# Fitting a minibinder to a TraR/DksA zinc finger protein

The starting design is an 84-residue minibinder that lays two helices and their connecting loop against a TraR/DksA C4-type zinc finger protein from Moraxellaceae. All structures and outcomes here are computed predictions, unverified by measurement.

Target sequence: MDDLIDKANEQAQRHRDAVIAAARLKQQALIANDTTECEDCEKPIGEKRKQYMPSATRCIPCQNEFEAWERRR

Starting binder: PLFNVSGHSPGELAVLLQRARDIRDVARDGELSESDLRQNIVNIADVAGDPAGIRRVRAAESLEELIRLLEDLITALERALAAH

The binder's first helix runs along the target's Ala18, Ala21, Ala22 and Leu25 toward Tyr52. The loop and the start of the second helix meet a charged patch containing target Lys48, Arg49 and Glu67, and that helix continues to target Gln28 and Arg24. Each design alters the running best, initially this starting binder.

## The patch around target Lys48 and Arg49

The first change is Asp36→Glu, at an aspartate that forms a salt bridge with target Arg49 and rests against Met53. If it is introduced, predicted binding improves, and this design becomes the running best. Glutamate keeps both contacts, despite lying near the target's negative Glu67. Binder Asp29 and Glu31 gain contacts with target Lys48 and Arg49 respectively, while binder Glu34 loses its bridge to target Arg71. The extra length may let the loop settle better.

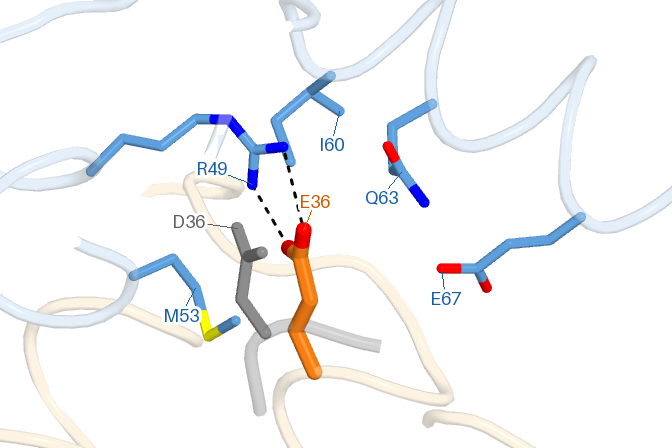
Asp36→Glu beside target Arg49, Met53 and Glu67, with the old side chain gray, the new one orange and target residues blue. These views use one predicted model apiece and draw its polar contacts as dashes; the text follows the consensus of the predictions, so the two can differ.

Asp29→Glu lengthens the acid now paired with target Lys48. Once it is introduced, the modelled interaction persists about unaltered, and Asp29 stays. The bridge survives with some added packing, suggesting that either acid reaches this flexible lysine.

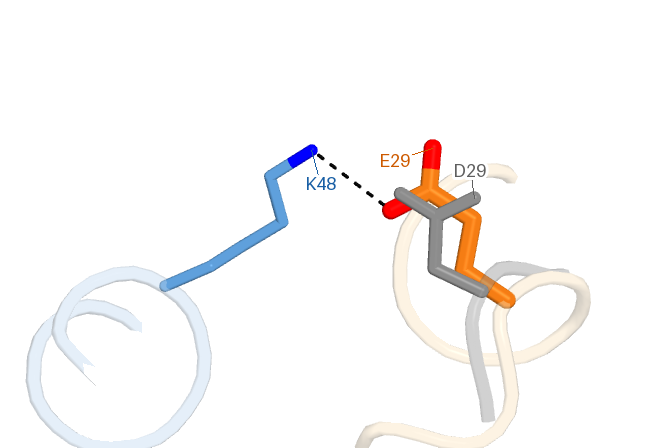
Asp29→Glu beside target Lys48.

Pro10→Gln and Glu36→Arg replace a proline grazing target Arg14 and the acid paired with target Arg49. With both in place, predicted binding is far worse, and neither is kept. No reliable pose emerges. Repulsion between arginines is plausible, though the changes are not separated.

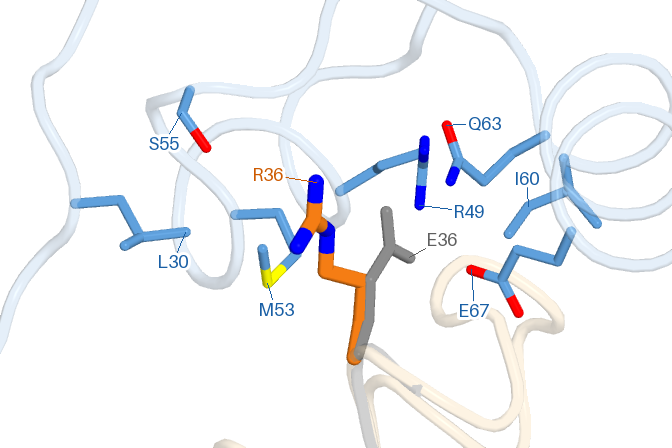
Glu36→Arg laid onto the earlier pose, near target Arg49, Met53 and Glu67.

Leu32→Asp and Glu36→Asp alter a leucine brushing target Arg49, Tyr52, Met53 and Ile60, and shorten Arg49's partner. The model expects binding to fall sharply, so the running best stands. Asp36 keeps the bridge, but Asp32 only skims target Arg49 and Ile60, and binder Glu31 loses hold of Arg49. Placing charge in a partly oily site probably compounds the cost of undoing the first change.

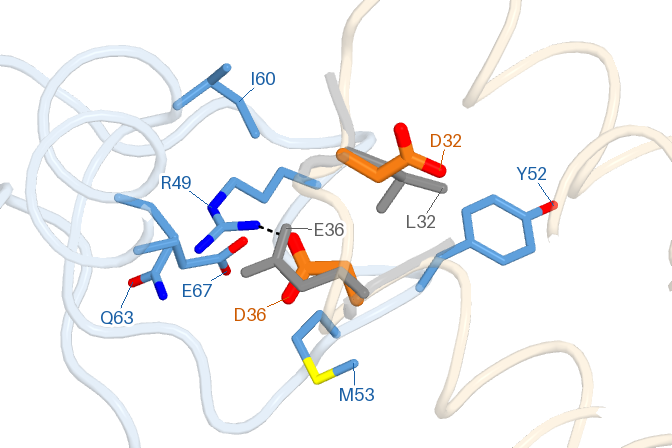
Leu32→Asp and Glu36→Asp among target Arg49, Tyr52, Met53 and Ile60.

## The face over target Leu25 and Tyr52

Arg19→His, Asp22→Gly and Ile23→Val come together. All three old residues touch target Tyr52, the aspartate with a hydrogen bond, and the arginine also meets target Leu25. This variant is predicted to associate more readily and becomes the running best. His19 and Val23 preserve the packing, while Gly22 gives up the hydrogen bond. Smaller residues may accommodate the tyrosine more comfortably, but the contacts do not explain the gain.

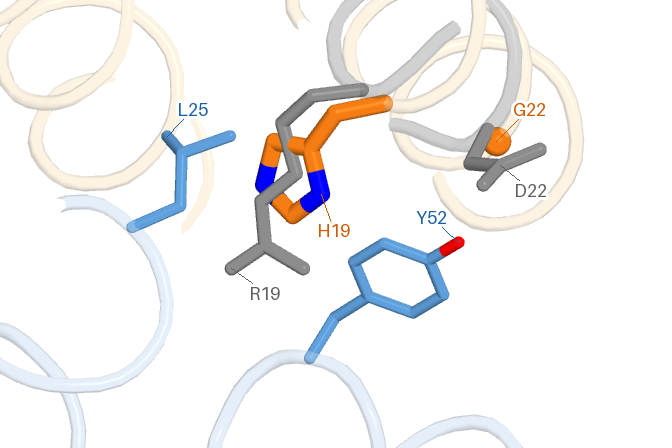
Arg19→His and Asp22→Gly beside target Leu25 and Tyr52.

## The second helix and connecting loop

Ser35→Asn and Asn43→Pro replace a serine hydrogen-bonded to target Glu67 and an asparagine lying against target Gln28. If both are introduced, computed binding improves, and both carry forward. Asn35 keeps a backbone hydrogen bond to Glu67, and Pro43 still meets Gln28. Binder Val26, Leu32 and Glu36 gain packing against target Lys48, Met53 and Gln63 respectively, while binder His19 leaves target Tyr52. Proline usually disturbs helices, but here the pair may subtly reseat the binder.

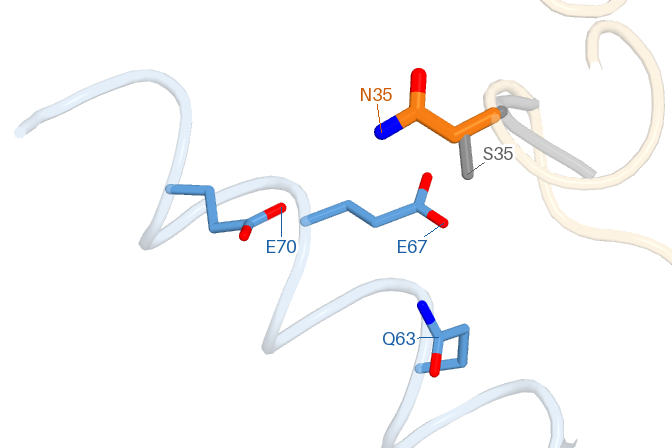
Ser35→Asn beside target Gln63, Glu67 and Glu70.

Glu36→Lys reverses the charge of a residue that bridges to target Arg49 and touches Met53 and Gln63. Once it is introduced, the predicted interaction weakens greatly, and Glu36 stays. The model finds no convincing pose. This isolated change suggests that complementing Arg49 matters much more than avoiding the target's nearby Glu67.

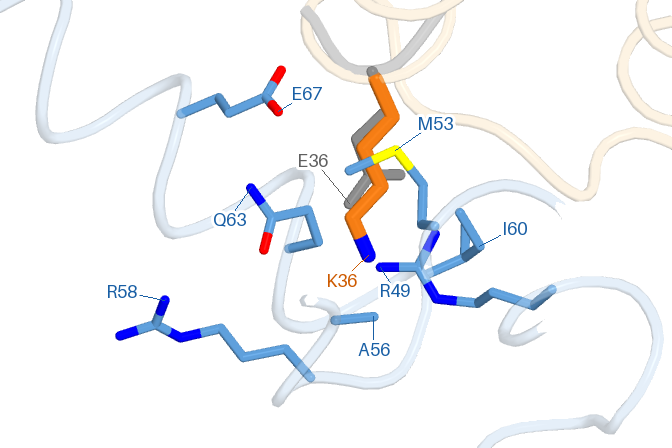
Glu36→Lys laid onto the earlier pose, near target Arg49, Met53 and Glu67.

Glu31→Asp shortens a loop residue that lies against target Arg49 and makes a backbone hydrogen bond to it. With it in place, expected binding is about the same, so Glu31 remains. Both contacts persist, probably because they depend little on side-chain length.

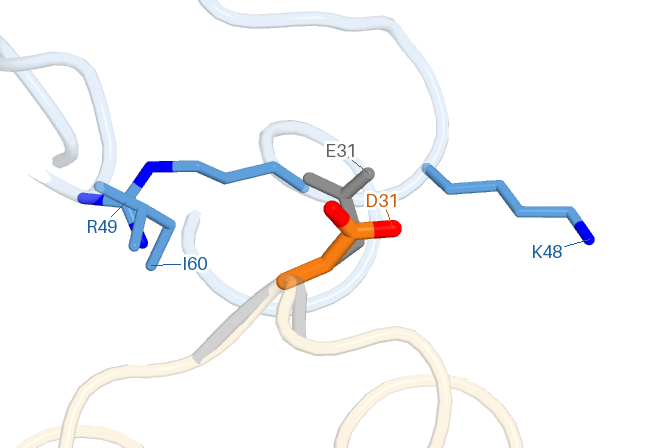
Glu31→Asp near target Lys48, Arg49 and Ile60.

## The target's long helix and the neighbouring patch

Glu12→Phe replaces an acid that covers target Ala21 and pairs with Arg24. The model expects binding to rise, making this the running best. Phenylalanine loses the salt bridge but stays on Ala21. A ring may cover that small nonpolar side chain better, and exposed salt bridges often contribute little.

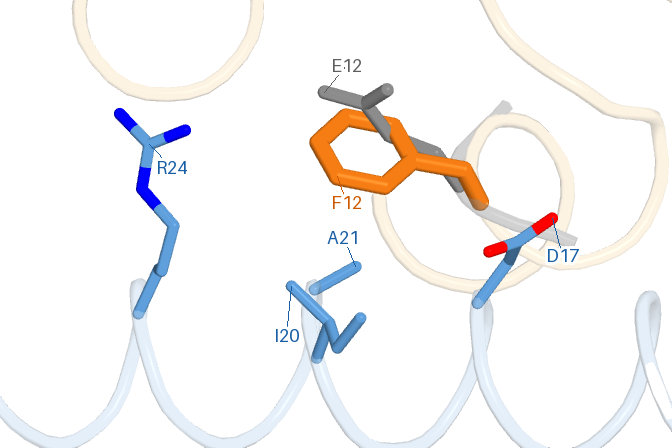
Glu12→Phe among target Asp17, Ile20, Ala21 and Arg24.

Leu16→Glu, Leu32→Tyr and Asp46→Phe alter the partners of target Leu25, Met53 and Gln28 respectively. The variant is predicted to associate far less readily and is dropped. The pose shifts: Glu16 has no lasting contact, Tyr32 remains on Met53, and Phe46 trades the Gln28 hydrogen bond for packing against target Val19. Binder Phe12 also leaves target Ala21. Charge beside oily Leu25 and added bulk elsewhere could each contribute.

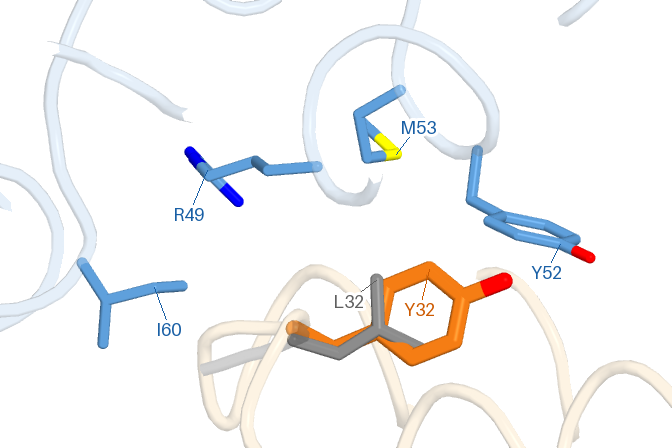
Leu32→Tyr near target Arg49, Tyr52, Met53 and Ile60, with the old binder laid onto the new pose.

Gly11→Lys adds a side chain where the binder only skims target Arg14, Asp17 and Ala18. If it is introduced, predicted binding weakens, so glycine stays. The lysine lies against Arg14, where like charges may cost more than the packing returns.

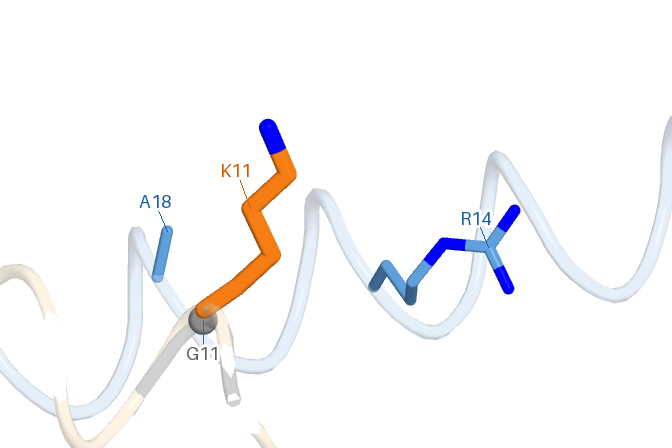
Gly11→Lys beside target Arg14 and Ala18.

Leu32→Val, Ser33→Asp and Glu36→Ala change residues that respectively touch target Met53, hydrogen-bond to Glu67 and bridge to Arg49. Once they are introduced, the modelled interaction weakens greatly, and none is kept. No dependable pose remains. Losing Arg49's partner and pointing an acid at Glu67 are both plausible causes.

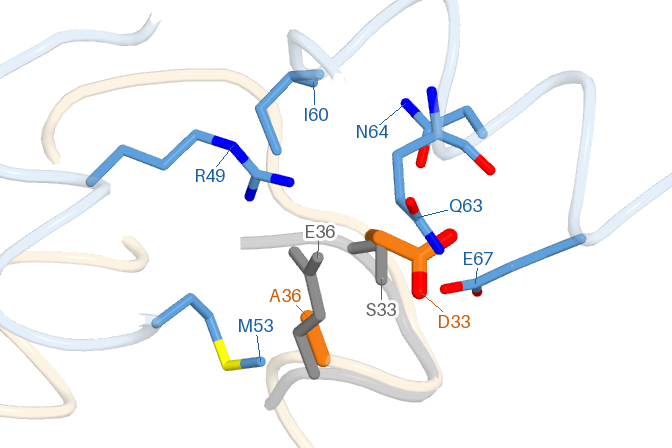
Glu36→Ala and Ser33→Asp laid onto the earlier pose, near target Arg49, Met53 and Glu67.

## Around target Gln28 and Glu67

Phe12→Glu, Asn35→Arg and Pro43→Asn replace residues resting on target Ala21, Glu67 and Gln28 respectively. With these in place, predicted binding is worse, and the running best stands. Arg35 gains a bridge to target Glu70, but Glu12 approaches the target's negative Asp17. Binder Leu32 and Glu34 also lose target Met53 and Arg71 respectively. Together these costs seem to outweigh the new bridge.

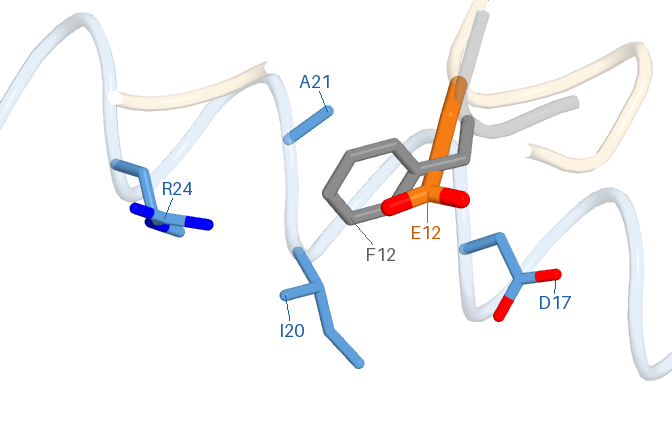
Phe12→Glu among target Asp17, Ile20, Ala21 and Arg24.

Val23→Ile and Pro43→Asn restore starting residues at positions touching target Tyr52 and Gln28. The model expects binding to fall steeply, so neither is kept. Those local contacts survive, yet the same Met53 and Arg71 contacts vanish again. Both designs remove Pro43, hinting that it influences the distant loop, although neither isolates it or explains the size of this drop.

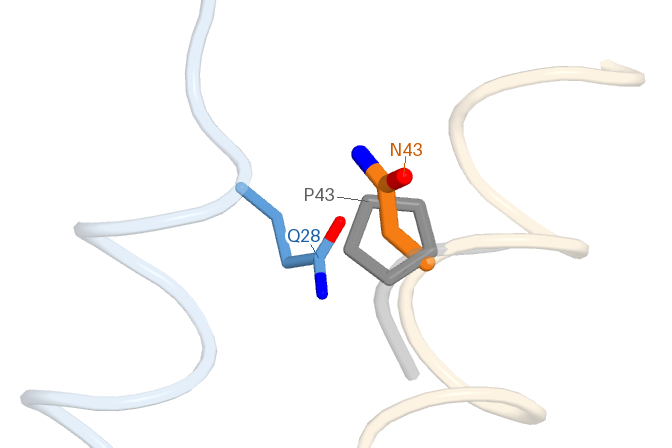
Pro43→Asn beside target Gln28.

Asp46→Met replaces the acid hydrogen-bonded to target Gln28. This variant is predicted to associate less readily, and Asp46 stays. Methionine merely brushes target Leu25, while binder Ser9 loses its bond to target Asp17 and binder Val15 leaves target Ala18 and Ala21. The Gln28 bond may therefore help position both helices.

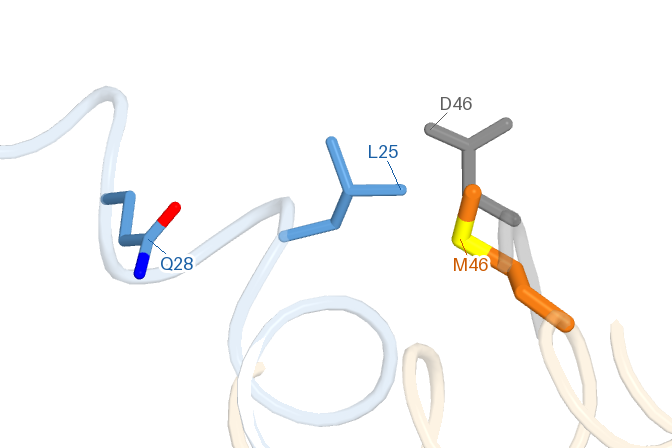
Asp46→Met beside target Leu25 and Gln28.

Ser33→Asn and Glu34→Ala alter a hydrogen-bond partner of target Glu67 and the acid paired with target Arg71. If both are introduced, predicted binding stays about the same, and the running best is unchanged. Asn33 bonds to target Asn64 as well as Glu67, perhaps offsetting the loss of the Arg71 bridge and of binder Asn35's backbone bond.

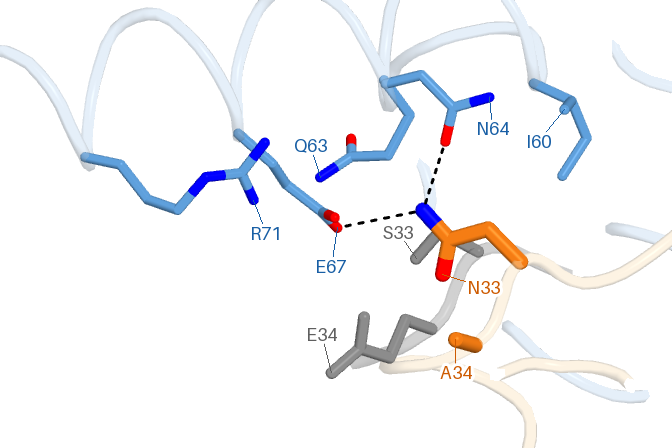
Ser33→Asn and Glu34→Ala near target Asn64, Glu67 and Arg71.

## What this target wants

The overall best design carries Glu12→Phe, Arg19→His, Asp22→Gly, Ile23→Val, Ser35→Asn, Asp36→Glu and Asn43→Pro. It is predicted to bind far better than the start, with a confidently modelled interface.

Final binder: PLFNVSGHSPGFLAVLLQHARGVRDVARDGELSENELRQNIVPIADVAGDPAGIRRVRAAESLEELIRLLEDLITALERALAAH

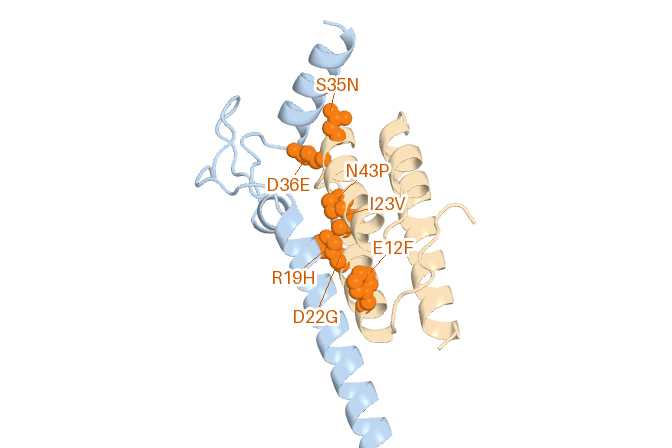
The final complex, with the target pale blue, the binder pale orange and side chains that differ from the start as orange spheres.

Most clearly, the predictions favor an acid at binder position 36, preferably glutamate, facing target Arg49. They also favor nonpolar cover: binder Phe12, Val15 and Leu16 over the target's alanines and Leu25, binder Val23 and Val26 against target Tyr52, and binder Leu32 on target Met53. Of these nonpolar residues, only Phe12 is tested alone. Binder Asp46 supplies a hydrogen bond to target Gln28, while binder His19, Gly22, Asn35 and Pro43 have support only in combinations. Either acid serves at binder positions 29 and 31.

The predictions disfavor positive charge at binder positions 11 and 36, an oily replacement for Asp46, and combinations that put acids at 16 or 32 or remove Pro43.